# Designing a minibinder for a nuclear transport factor 2 family protein

A site that mixes hydrophobic and charged side chains poses a chemical problem: a binder has to cover the oily surface without stripping water from charges it cannot pair. The site on this nuclear transport factor 2 family protein from Sphingomonadaceae was such a mixture, with methionine, proline and leucine among aspartates, a lysine and an arginine.

Target sequence: MSRELYPEEPAMTDRWIRDQLEVRCCIESYSDAVMRRDSGAVMALWADDCRWGVPDMPGLEEVLGKDAIRKAFEDAQALFPFVFLLCVPQHVAIDGDQAVARTYTTETLKDHSGSIRKALGRYDDRLDRIDGRWLFTERIWTMLFSE

Starting minibinder, 94 residues: SLLGILGDEGDPLYRELKRSIRRAFPRLADAFLEVLREARERLEARPGPDSEDILRIVLEVAKENYDFESQEVMVFMFALAVRLRIAREAEAAQ

Computed backbone of the complex, before any changes:
């Protein structure tokens, strides 16, 4: 009877592991879609009610809804013919059908002059589980370093 | 033509871009507006430059002739890219 030190029941452990993996895969799928320049794939990872923010970027402090986010993404694409982006989720906290994540980013961009720019940042992410899928409701990007 | 965005006072998108630049860069606005004028001069010799041509030449001028910080250039270039998209959409709708 006193087997409390044994692993948790599979259903509880499986649910937590599945949620962790799915949230992290959503975050990683975002950077892949960005690198493929696939605005449809990027937008498919967003919930209908959503916001994206880059507080230090005039014009992008708060972008509400999928249509506006798509336009902002495509405007950024016009500036950088090459983008390599990795989104690395470091902390994912799940509470039922809601999650928050701290996701570090590293970007290498080539502008139209051929110059290379590097930026390190952090997303403070919020996600909801909607119809069996984890989707972004908020991504707020803070620049940590650029050159 | 898309070149109106680079300094045509009769172009409402240029006037909006100018106001955006002045709000974002009170001290540097004149320098960024000069970048637009210099880029326009380079582009006027070309038949029908597209948005990529405009963005490339404006960026080239900004990097060659001025000592802006990278973030300042990024903010400036994004403001331009937005207005170029709007101008293209307006032309396509005609």
């Amino acid at each position: 009877m006193s087997r409390e030190l044994y692993p948790e029941e599979p259903a509880m452990t499986d649910r937590w592991i599945r949620d962790q993996l799915e949230v992290r895969c959503c975050i990683e799928s975002y950077s892949d879609a960005v690198m493929r320049r696939d605005s449809g794939a990027v937008m498919a990872l967003w919930a209908d009610d959503c916001r994206w923010g880059v507080p230090d970027m005039p014009g992008l402090e708060e972008v509400l809804g999928k249509d506006a986010i798509r336009k902002a993404f495509e405007d950024a694409q016009a500036l950088f013919p090459f983008v390599f982006l990795l989104c690395v989720p470091q902390h994912v906290a799940i509470d039922g059908d809601q999650a928050v994540a701290r996701t570090y980013t590293t970007e290498t961009l080539k502008d139209h002059s051929g110059s290379i720019r590097k930026a390190l940042g952090r997303y403070d992410d919020r996600l909801d589980r909607i119809d069996g899928r984890w989707l972004f409701t908020e991504r707020i990007w803070t620049m940590l370093f650029s050159e | 033509s898309l070149l109106g965005i680079l300094g045509d006072e009769g172009d409402p998108l240029y006037r909006e871009l100018k106001r955006s630049i002045r709000r974002a860069f009170p001290r540097l606005a004149d320098a960024f507006l000069e970048v637009l004028r210099e880029a326009r001069e380079r582009l006027e010799a070309r038949p029908g430059p597209d948005s990529e041509d405009i963005l490339r030449i404006v960026l080239e001028v900004a990097k060659e002739n001025y000592d802006f910080e990278s973030q300042e250039v990024m903010v400036f270039m994004f403001a331009l890219a937005v207005r170029l998209r709007i101008a293209r959409e307006a032309e396509a709708a005609q």

All structures were computer models, and the effects on binding were predicted from them rather than measured.

The starting binder met the target with two helices. Helix 4 lay mainly against the target's Asp111, His112 and Ser113, while helix 5 covered the loop from Met57 to Leu60 and the helix bearing Lys71, Asp75 and Leu79. Each trial made one or two substitutions in the template, meaning the best design so far, and was compared with it.

## The His112 loop and the target helix

Trial 1 made R56F in binder helix 4, and predicted affinity was lower. Arg56 had rested against the target's His112, whereas the phenylalanine variant could not be placed reliably on the target. A flexible, polar side chain may suit this loop better than a rigid ring, but there were no dependable new contacts to check that idea against. The starting design remained the template.

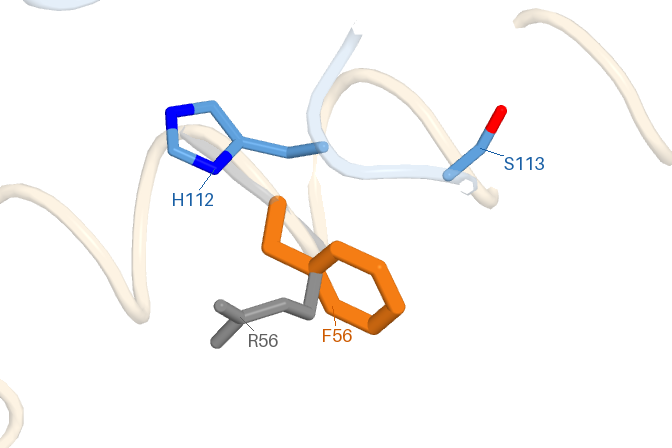
R56F overlaid on the earlier pose, with the old side chain in gray, the new one in orange, and target His112 and Ser113 in blue. In every panel, a dashed line is a polar contact in that particular model; the description keeps to bonds found in a majority of the models.

In trial 2, R85Y in helix 5 was predicted to diminish binding. Arg85 had formed a salt bridge with the target's Asp75 and packed against both that residue and Lys71, despite the lysine's like charge. With tyrosine, the binding arrangement was uncertain. The salt bridge was plausibly worth more than any relief from repulsion, and arginine was retained.

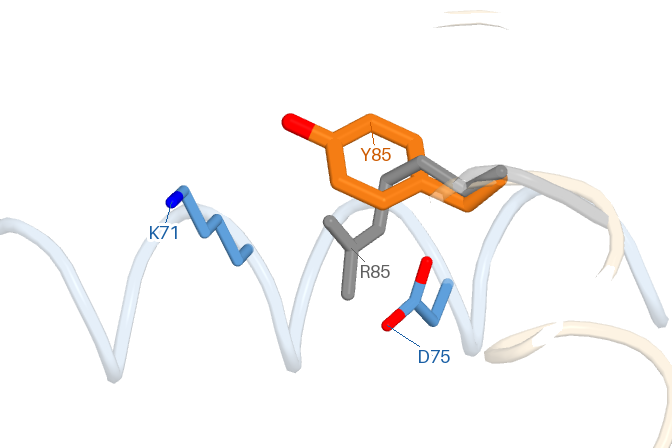
R85Y superimposed on the earlier pose, beside target Lys71 and Asp75.

Trial 3 combined E52Q/L55M in helix 4 and lowered predicted affinity. Binder Glu52 had touched the target's His112, and binder Leu55 the target's Ala78. The variant yielded no trustworthy complex, so the loss could have come from removing the charge, reshaping the hydrophobic side chain, or both. Neither substitution was kept.

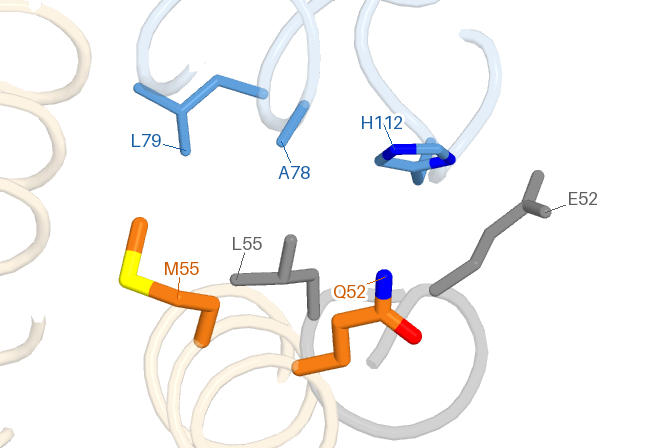
E52Q/L55M with target Ala78, Leu79 and His112.

## Polar contacts along helix 5

Q71R, in trial 4, was predicted to boost binding. Binder Gln71 had only grazed the target's Asp56, Met57 and Met143. Arginine lay against Asp56 and donated a hydrogen bond to its backbone, suggesting that the longer side chain turned a loose approach into a defined contact. The opposite charges may also have helped, although no salt bridge appeared. This variant became the template.

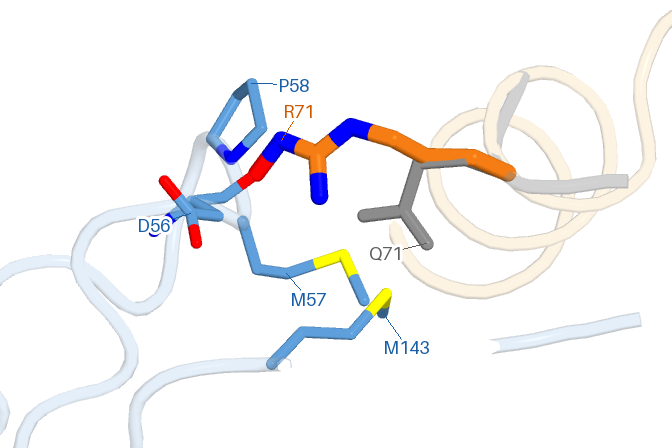
Q71R with target Asp56, Met57, Pro58 and Met143.

With R85T in trial 5, predicted affinity was far lower. The template's Arg85 still paired with the target's Asp75, and the threonine variant had no well-defined bound position. Threonine is short and neutral, so it probably supplied neither the reach nor the charge for that pairing. The substitution was discarded.

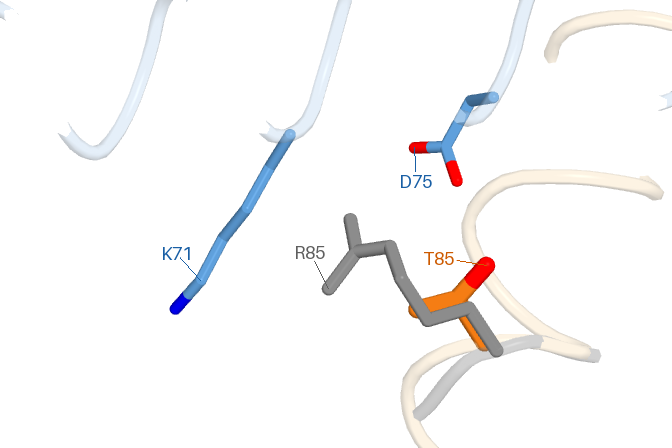
R85T laid onto the earlier pose, near target Lys71 and Asp75.

Trial 6 introduced S70E, and predicted affinity was far higher. Binder Ser70 had made a hydrogen bond to Arg117, on a target strand. Glutamate packed against that arginine and formed a salt bridge with it. Supplying a complementary charge likely explained the gain, which came even though binder Ala81 lost contact with the target's Leu79. The template now carried S70E/Q71R.

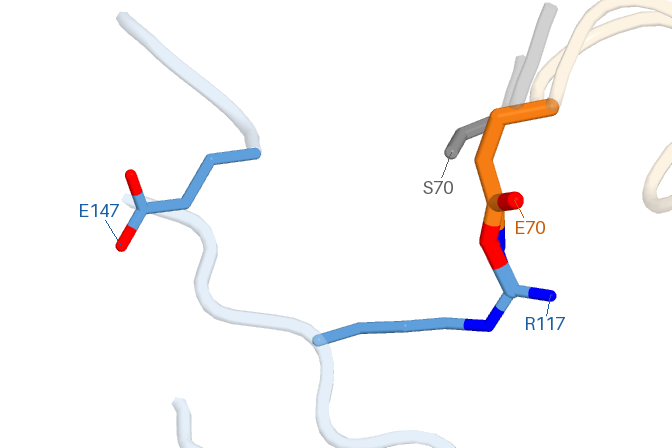
S70E with target Arg117 and Glu147.

In trial 7, R71L was predicted to diminish binding sharply. Binder Arg71 had been hydrogen-bonded to the backbone of the target's Asp56, and with leucine the model could not settle on a convincing complex. Leucine's side chain cannot donate a hydrogen bond. Together with the glutamine result, this suggested that the position benefited from both a donor and the length to deliver it. Arg71 stayed.

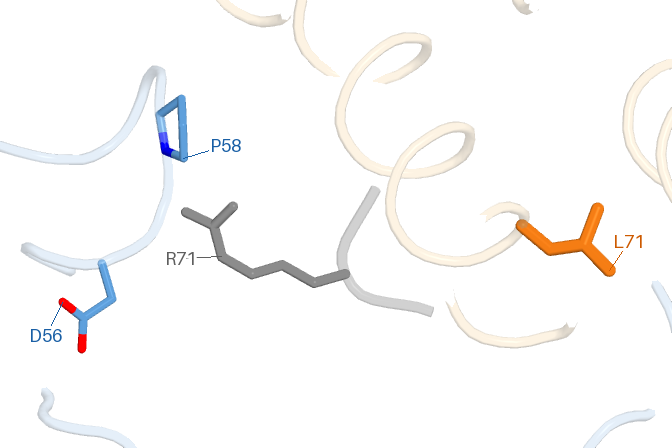
R71L overlaid on the earlier pose, with target Asp56 and Pro58.

## The hydrophobic patch and the Asp111 region

Trial 8 paired M74L/I86E in helix 5, giving higher predicted affinity. Binder Met74, which began against the target's Met57, lay against Phe80 in the current template. Leucine touched both, and binder Ala81 gained a contact with the target's Asp75. Position 86 had no persistent target contact as either isoleucine or glutamate. A better fit of branched leucine between the hydrophobic residues was a reasonable explanation, but neither substitution was tested alone, so neither could take the credit. Both entered the template.

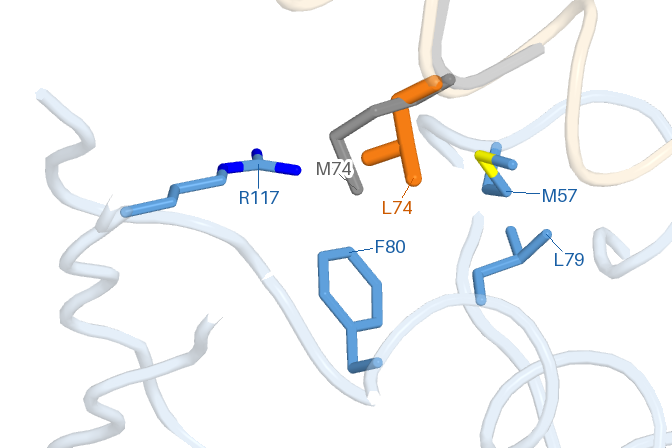
M74L with target Met57, Leu79, Phe80 and Arg117.

K63Q in helix 4, tested in trial 9, left predicted affinity about the same. Lys63 had formed a salt bridge with the target's Asp111 and hydrogen bonds with Ser113 and Ser115. Glutamine kept only the bond to Ser113. The lost interactions may have added little overall, as can happen when polar groups must give up water to pair. The template kept lysine.

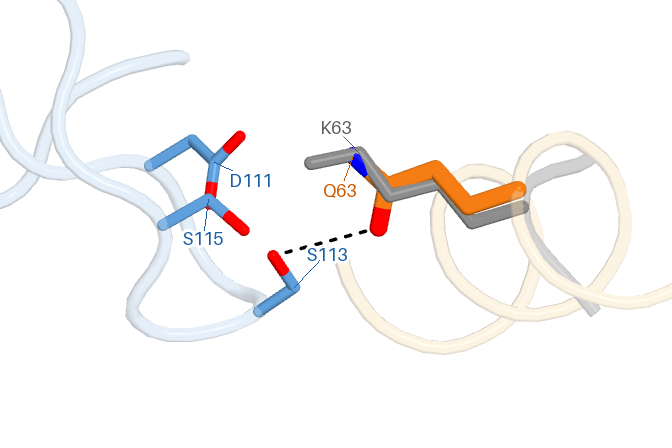
K63Q with target Asp111, Ser113 and Ser115.

Trial 10 put F78K into helix 5, and predicted affinity was much lower. The Phe78 ring had spanned the target's loop and helix, touching Met57, Gly59, Leu60, Asp75 and Ala76. No reliable pose emerged for the lysine variant. Even with an aspartate nearby, a slender charged chain was probably a poor replacement for a broad ring on this largely nonpolar surface. Phe78 was retained.

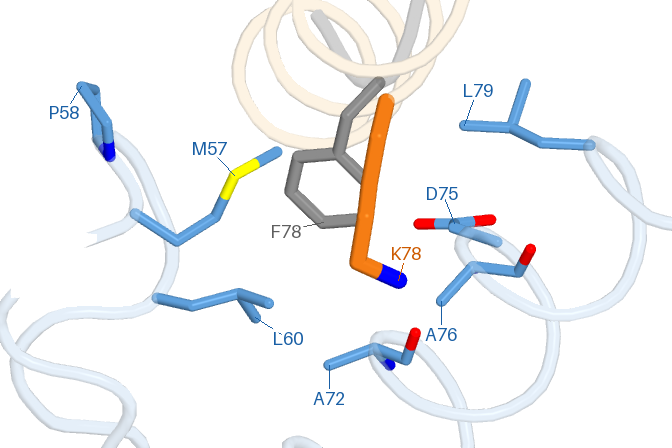
F78K superimposed on the earlier pose, among target Met57, Pro58, Leu60, Ala72, Asp75, Ala76 and Leu79.

For G4E/A79M in trial 11, predicted binding was essentially unchanged. Neither binder position 4, in helix 1, nor position 79, in helix 5, held a lasting contact with the target before or after substitution. That was consistent with the neutral result, and the pair was not carried forward.

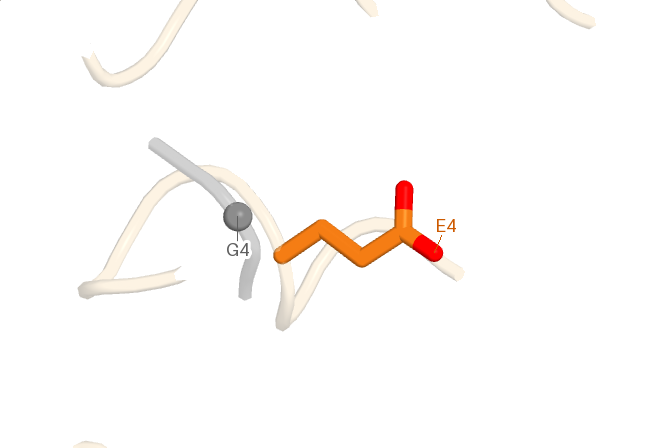
G4E, with no target residue near enough to be drawn.

Trial 12 tested K63Y, with little change in predicted affinity. Tyrosine replaced the lysine's salt bridge to the target's Asp111 with a hydrogen bond and also bonded to Arg117. It still leaned on Ser113 but lost the hydrogen bonds to the serines, while binder Leu55 gained a contact with the target's His112. Since lysine, glutamine and tyrosine fared alike, this position seemed to accept several hydrogen-bonding patterns without needing a charge. The template was left as it was.

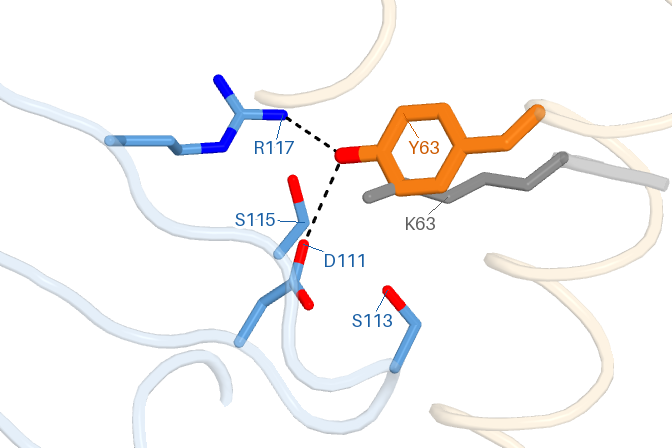
K63Y with target Asp111, Ser113, Ser115 and Arg117.

## Around target His112, Asp75 and Ala78

In trial 13, E52D in helix 4 made no appreciable difference to predicted affinity. Aspartate rested against the target's His112 just as glutamate had. The contact apparently tolerated a shorter side chain of the same charge, and Glu52 remained in the template.

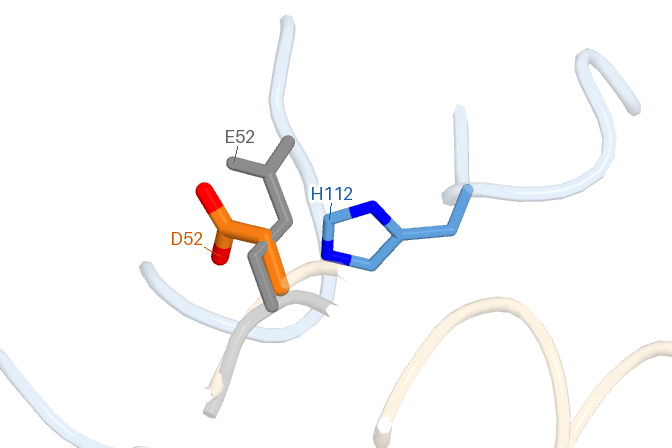
E52D beside target His112.

Trial 14 applied R85T to the updated template and was predicted to diminish binding greatly. This time the complex could be modelled, and Thr85 made a hydrogen bond to the target's Asp75. The arginine's salt bridge and its packing against target Lys71 and Asp75 were gone. Elsewhere, binder Leu59 lost contact with the target's Ser113, and binder Phe78 with the target's Gly59. A neutral hydrogen bond thus appeared to be no substitute for the long, charged side chain, which may also have helped seat the binder. Arginine was kept.

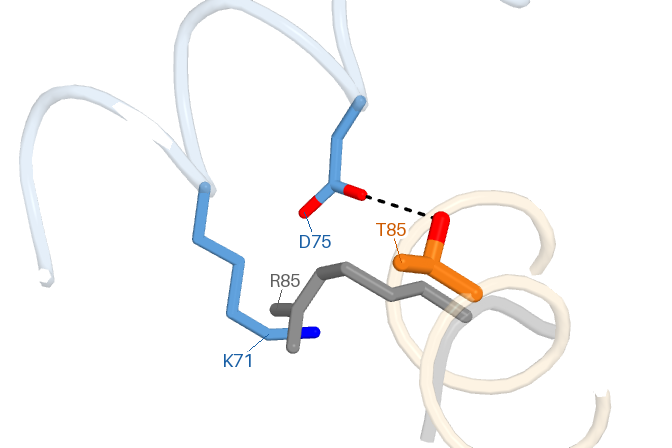
R85T with target Lys71 and Asp75.

With L55K in helix 4, trial 15 gave far lower predicted affinity. Leu55 had packed against the target's Ala78, whereas the lysine variant's placement was uncertain. An alanine methyl group offers a charge nothing in exchange for lost water, so lysine was probably a poor match. The substitution was rejected.

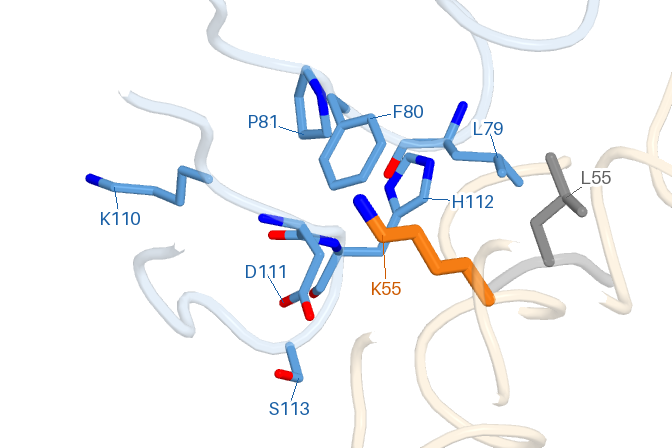
L55K laid onto the earlier pose, with target Leu79, Phe80, Pro81, Lys110, Asp111, His112 and Ser113.

## The whole interface

The best design was the template from trial 8, carrying S70E/Q71R/M74L/I86E. Its predicted affinity was far higher than that of the starting design, and its interface was modelled with confidence.

Final sequence: SLLGILGDEGDPLYRELKRSIRRAFPRLADAFLEVLREARERLEARPGPDSEDILRIVLEVAKENYDFEEREVLVFMFALAVRLREAREAEAAQ

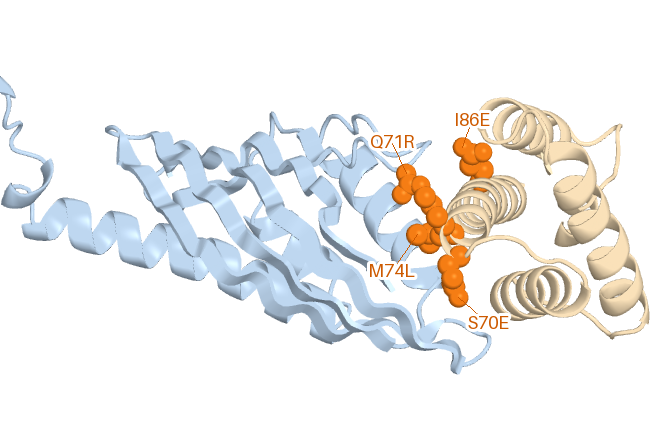
The final complex, with the target in pale blue, the binder in pale orange, and side chains that differ from the start as orange spheres.

The predictions favored a hydrophobic center on binder helix 5, with Phe78 spanning the target's loop and helix. Around it, binder Leu74, Val75 and Met77 covered target Met57, Pro58, Leu79 and Phe80, although their individual contributions were not isolated. On either side, long charged residues were preferred: Arg85 for the target's Asp75, Arg71 for the backbone of its Asp56, and glutamate at position 70. The Glu70 salt bridge to target Arg117 accompanied a large predicted gain but was not among the final model's contacts, so its role remained less certain.

On helix 4, the predictions favored keeping nonpolar Leu55 against the target's Ala78 and Arg56 against its His112. Binder position 52 accepted either acidic residue, and position 63 accepted varied hydrogen-bonding side chains. The changes they most strongly disfavored were putting lysine in place of the binder's hydrophobic Leu55 or Phe78, and exchanging Arg71 or Arg85 for a shorter, uncharged residue.